Biochemist: The target is a RidA family protein from Halobacteria.

Target sequence: MEKTVFRRENEGDDEVAATAVRTRHPDHDHVQLDGFVAPGETPKDQADRGLSFADRFLREYCDGSLEDVTMIRHFVREDLLPEAEFEIGEACRNHFASPELPGTVMVGVSDVVGGDHAVKMEMEATIPHEREETEVVELPPPPGYTNSAERSE

Starting minibinder: SKEKRMVRFLDYIEGYLNKGPNPENIRMIRKAVSVLERMSRGDEELSRLVRELRRAVESEKFDKEKIMRIVNEIRRVLRERIARKEAAQ

Structure prediction before any mutation:
Amino acid sequence: MEKTVFRRENEGDDEVAATAVRTRHPDHDHVQLDGFVAPGETPKDQADRGLSFADRFLREYCDGSLEDVTMIRHFVREDLLPEAEFEIGEACRNHFASPELPGTVMVGVSDVVGGDHAVKMEMEATIPHEREETEVVELPPPPGYTNSAERSE
Amino acid sequence: SKEKRMVRFLDYIEGYLNKGPNPENIRMIRKAVSVLERMSRGDEELSRLVRELRRAVESEKFDKEKIMRIVNEIRRVLRERIARKEAAQ
Repeated sequence: MEKTVFRRENEGDDEVAATAVRTRHPDHDHVQLDGFVAPGETPKDQADRGLSFADRFLREYCDGSLEDVTMIRHFVREDLLPEAEFEIGEACRNHFASPELPGTVMVGVSDVVGGDHAVKMEMEATIPHEREETEVVELPPPPGYTNSAERSE
Repeated sequence: SKEKRMVRFLDYIEGYLNKGPNPENIRMIRKAVSVLERMSRGDEELSRLVRELRRAVESEKFDKEKIMRIVNEIRRVLRERIARKEAAQ
């Protein structure tokens, strides 16, 4: 199994993590992006730029794009909630289109480590060697959920 | 100020309404209403309007126009209060 480690050029001997790791499988590549932050005055700006960075990285180095992301994990400073959740959600909607969305999770944390950032993201991508059409399967609503507006339309 | 923060949450509600009535947008709208409910505690006028907003977003028939009318009424009240506070400074 081929393994490619992506690292920043100017990292020294005290480097403790890769920027990304790619492993090659028979019919796809799996890419793990290290937890990263992006510049920005607001949680929305930081998420927006972080997603743009991930898209560029996947396109330039991995023969993929944000379309190949299967999971995003957001670590958000808890003192900025609930606003930060809405802002990050808006950024994500600018980069992904329903129904082909990644899985997501957001966790409030006391500190994002490394300064003043509001959000840190990590991502997993699965990049097919031969691209096929994505299947979308509609699941029934969870038990106890009812939304008359959806059904009446 | 509290009023300006509340206006931001009304703007979030409007944004999700404009994106359509899918389950995730409705969930986010309802979450924003919960924030407004907490921020309106102790204020009789705002609490009444926010309860009206809650009922509209929980209604069996999802009515975007009705929800927006209530959002706009709350926004009007908040902007009047903001203007008074700024004039008194």

Structural biologist: All the structures and outcomes here are computed predictions, untested by experiment.

Biochemist: Would A32Y, in the binder's second helix, outcompete the starting design?

Structural biologist: The start has no reliable placement on the target, so Ala32 has no assignable partner. Plausibly the variant would lose. It has no reliable placement either, so contacts can't explain why.

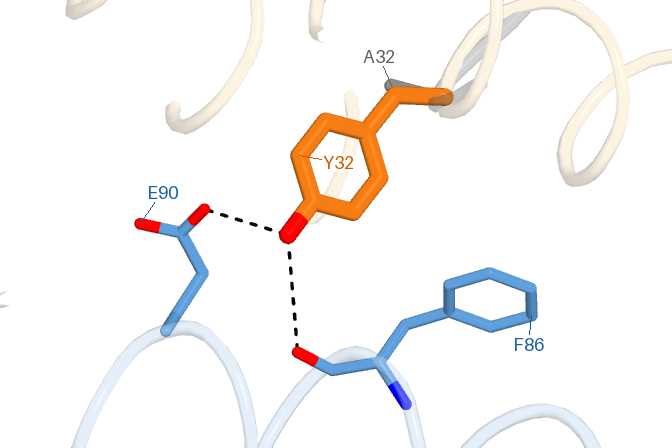
A32Y near target Phe86 and Glu90, with the old binder overlaid on the new pose, the old side chain gray, the new orange and target residues blue. Only one of the repeated predictions is pictured each time, with dashes for its possible hydrogen bonds; some don't hold up in repeat predictions, and the text doesn't count them.

Biochemist: Would K31G, in the same helix, count as affinity maturation?

Structural biologist: Lys31's partners are equally uncertain. No, predicted affinity stays about flat. The pose remains unresolved, and the start is still the working design.

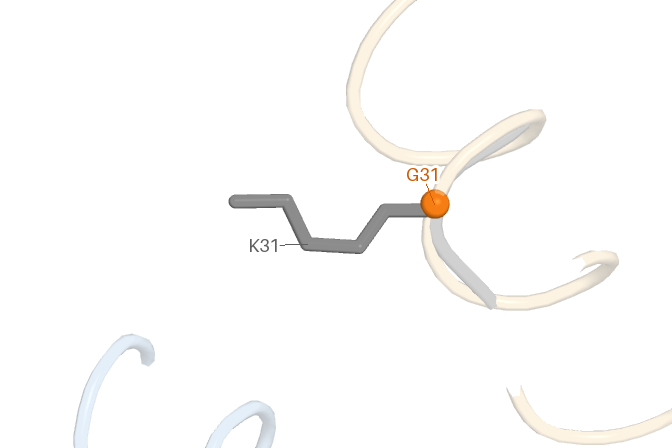
K31G, with the old binder overlaid on the new pose and no target residue close enough to draw.

Biochemist: Is the binder worse after R38V?

Structural biologist: Arg38, also on helix 2, has no dependable contacts. No, this design is predicted to bind far better and becomes the working design. Val38 rests against target Pro82, whose nonpolar ring probably suits a compact hydrophobic neighbour better than a long, charged one.

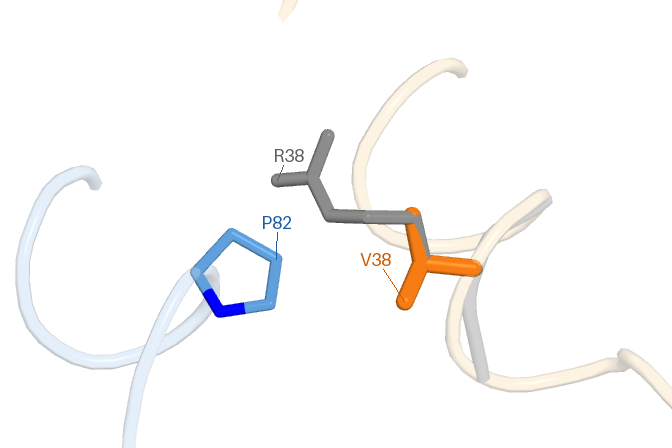
R38V beside target Pro82, with the old binder overlaid on the new pose.

Biochemist: Would adding V35F outcompete that design?

Structural biologist: Val35, one turn away, touches target Pro82 and Glu83. No, plausibly it would lose. Phe35 keeps both and reaches target Phe86, but binder Val38 leaves Pro82 and binder Arg5 loses its salt bridge to Glu83. The bulky ring may push the surfaces out of register.

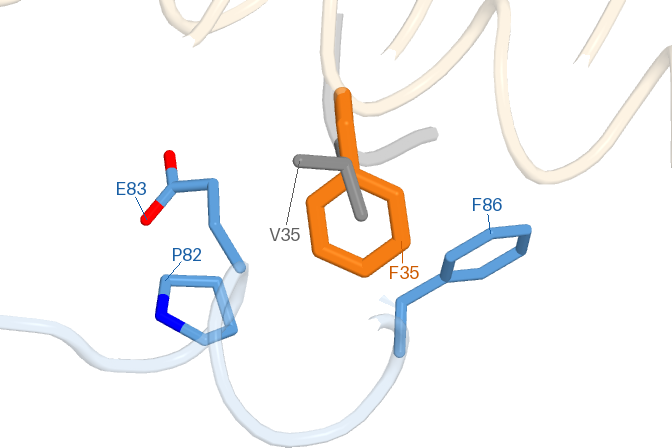
V35F with target Pro82, Glu83 and Phe86.

Biochemist: Would A32I/V35S mature affinity?

Structural biologist: Binder Ala32 lies against target Phe86, and Val35 against Pro82 and Glu83. No, predicted affinity erodes sharply, and no convincing pose remains. Isoleucine may crowd the ring, or serine may give up nonpolar packing; the pair doesn't separate those effects.

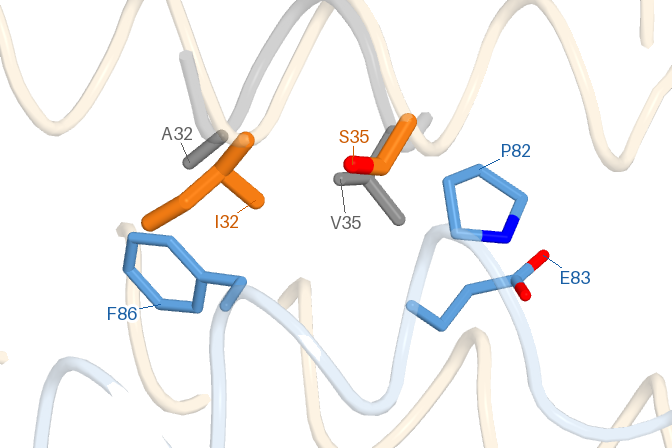
A32I/V35S with target Pro82, Glu83 and Phe86.

Biochemist: Does F9K/K31M make a worse binder than the working design?

Structural biologist: Phe9, on binder helix 1, meets target Glu83, Phe86 and Glu87, and Lys31 also leans on Phe86. Yes, modelled binding is far worse, with no trustworthy pose. Putting a charge beside Phe86 could be costly despite the nearby glutamates, though either substitution may be responsible.

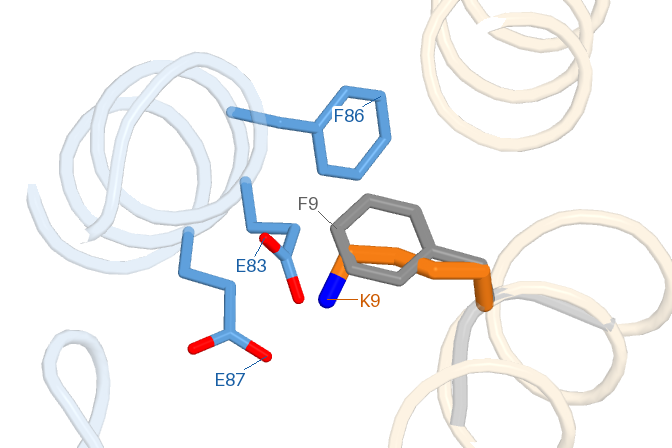
F9K overlaid on the earlier design's pose, with target Glu83, Phe86 and Glu87.

Biochemist: Would F9W/M28Y win a competition with the working design?

Structural biologist: Phe9 has those same partners, while Met28, on binder helix 2, touches target Phe86 and Arg93. No, it would plausibly lose by a wide margin. Its placement becomes uncertain, perhaps because one or both larger side chains don't fit around Phe86.

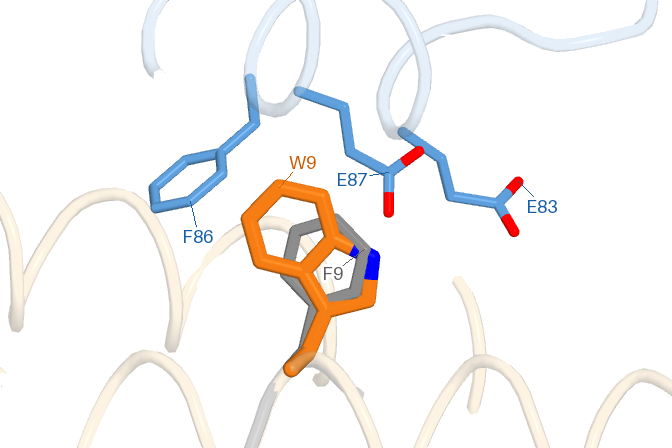
F9W overlaid on the earlier design's pose, with target Glu83, Phe86 and Glu87.

Biochemist: Is R5A/M28L an affinity-maturing change?

Structural biologist: Binder Arg5, on helix 1, forms the salt bridge to target Glu83, and Met28 spans Phe86 and Arg93. Yes, predicted affinity improves, and both substitutions carry forward. Ala5 makes no lasting contact, while Leu28 lies against target Arg93. The bridge seems dispensable, and leucine may suit arginine's aliphatic stem, but neither substitution can be credited alone.

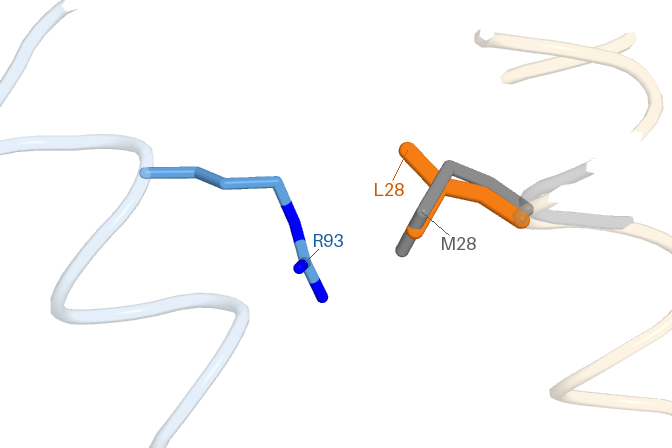
M28L beside target Arg93, with the old binder overlaid on the new pose.

Biochemist: Is binding worse after Y12Q?

Structural biologist: Tyr12, on binder helix 1, touches target Lys44, Phe86, Glu87 and Glu90, and hydrogen-bonds to Glu87. Yes, it is predicted to be far worse, and the pose is no longer dependable. Glutamine can form hydrogen bonds but probably can't replace the ring's broad surface.

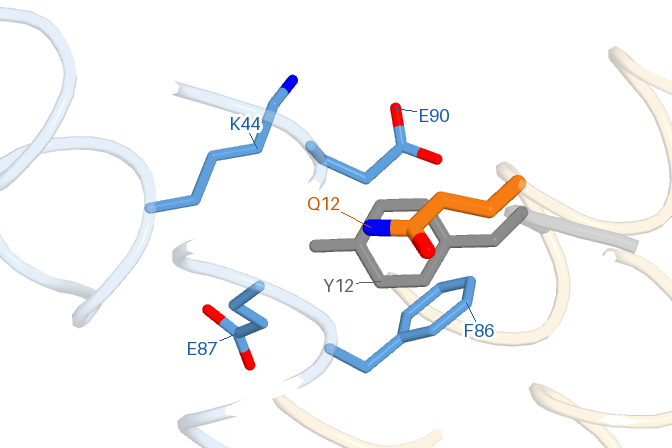
Y12Q with target Lys44, Phe86, Glu87 and Glu90.

Biochemist: Would F9M outcompete the working design?

Structural biologist: Phe9 still sits against target Glu83, Phe86 and Glu87. Yes, plausibly it would, and it is kept. Met9 retains Glu83 and Phe86, and binder Ala5 now reaches Glu83. A flexible nonpolar chain may let helix 1 settle more comfortably than a rigid ring does.

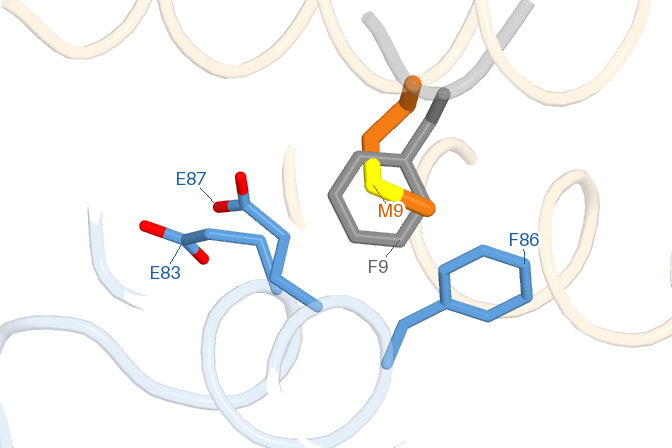
F9M with target Glu83, Phe86 and Glu87.

Biochemist: Would A5G/L28G mature affinity?

Structural biologist: Ala5 contacts target Glu83, and Leu28 target Arg93. No, computed affinity falls steeply. Gly5 only grazes Glu83, Gly28 only grazes target Phe86, and binder Tyr12 loses Glu90. Binder Arg8, Val35 and Met39 gain packing against target Glu87, Phe86 and Pro82, respectively, without compensating. Either glycine could remove useful surface and loosen its helix.

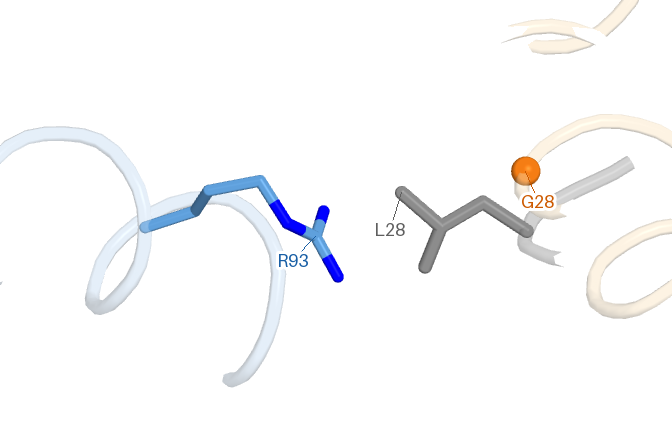
L28G beside target Arg93.

Biochemist: Does E58D leave the binder worse off?

Structural biologist: Glu58, on binder helix 3, just brushes target Ser152. No, expected binding is about the same, and the working design stays. Asp58 has no persistent partner, suggesting a peripheral position.

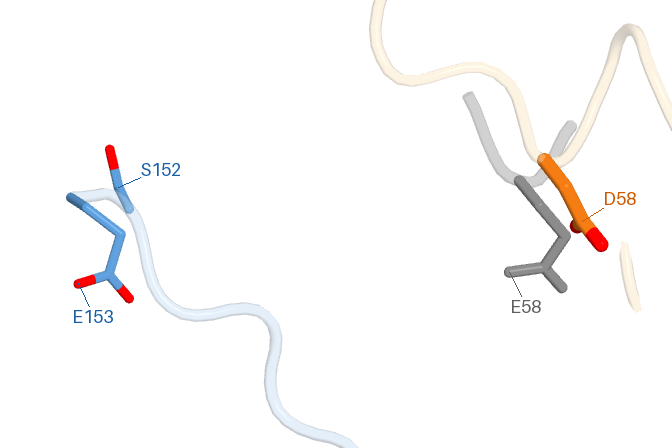
E58D with target Ser152 and Glu153.

Biochemist: Would Y12V beat the working design for the target?

Structural biologist: Tyr12 lies among target Lys44, Phe86, Glu87 and Glu90, with its hydrogen bond to Glu87. No, plausibly it would lose heavily. Val12 keeps only Phe86, which binder Val35 now also touches. Valine is probably too short to span the patch, and it has no hydroxyl.

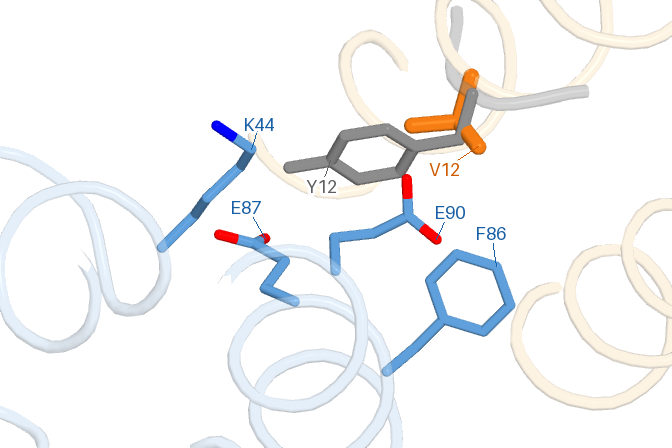
Y12V with target Lys44, Phe86, Glu87 and Glu90.

Biochemist: Would Y12L/R27Y count as maturation?

Structural biologist: Tyr12 holds that same network, while Arg27, on binder helix 2, has no stable target partner. No, predicted affinity drops greatly. Leu12 touches target Phe86 and Glu90 without the hydrogen bond, and Tyr27 stays unengaged. Given the other substitutions at position 12, losing that tyrosine is the likelier cause, though this design doesn't isolate it.

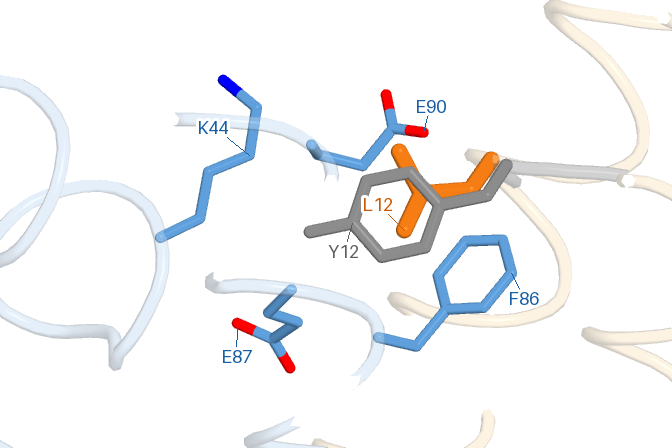
Y12L with target Lys44, Phe86, Glu87 and Glu90.

Biochemist: Is the binder worse after L28D?

Structural biologist: Leu28 rests on target Arg93. Yes, it is predicted to bind worse, even though Asp28 forms a salt bridge with Arg93 and binder Val35 gains target Phe86. The charge pair may not repay the cost of shedding water and giving up leucine's packing.

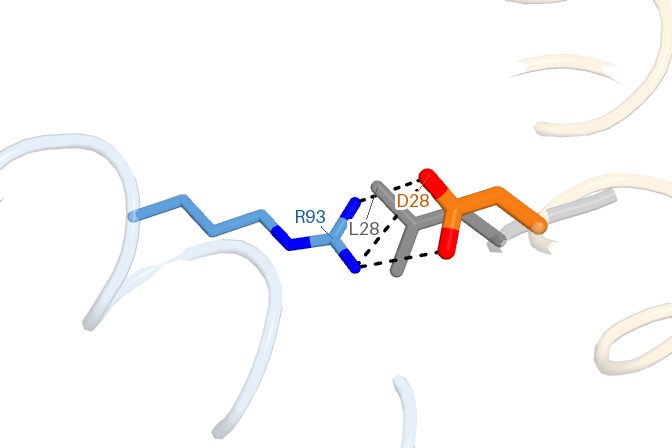
L28D beside target Arg93.

Biochemist: Which design is best overall?

Structural biologist: The one carrying R5A/F9M/M28L/R38V. It is predicted to bind far better than the start, with a confidently modelled interface.

Its sequence: SKEKAMVRMLDYIEGYLNKGPNPENIRLIRKAVSVLEVMSRGDEELSRLVRELRRAVESEKFDKEKIMRIVNEIRRVLRERIARKEAAQ

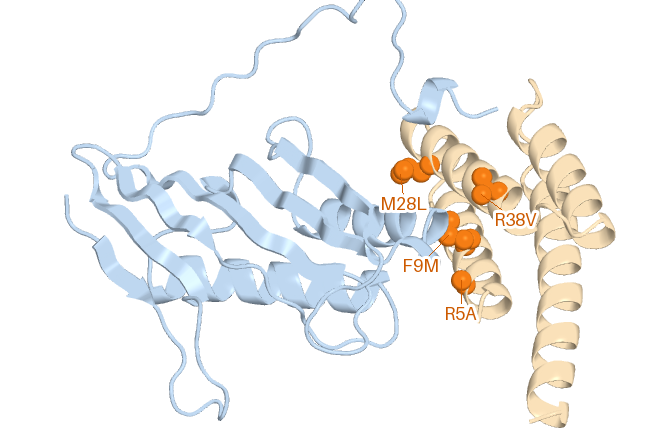
The final complex, with the target pale blue, the binder pale orange and side chains that differ from the start as orange spheres.

Biochemist: What does this target want from a binder?

Structural biologist: The predictions favor two helices covering the target's helical stretch from Pro82 to Arg93. Binder Met9, Tyr12, Lys31 and Ala32 surround target Phe86. Binder Val35 and Val38 cover target Pro82, while Ala5, Met9, Val35 and Met39 meet target Glu83. For polar contacts, binder Arg8 forms a salt bridge with target Glu87, and binder Tyr12 and Tyr16 hydrogen-bond to Glu87 and Glu90, respectively.

On the binder, they favor tyrosine at 12, a flexible nonpolar chain at 9, compact hydrophobics at 35 and 38, and leucine over aspartate at 28. They disfavor aromatic bulk at 32 or 35 and glycines at 5 and 28 together. Although the target surface is rich in charges, well-fitted packing appears to matter more than extra salt bridges.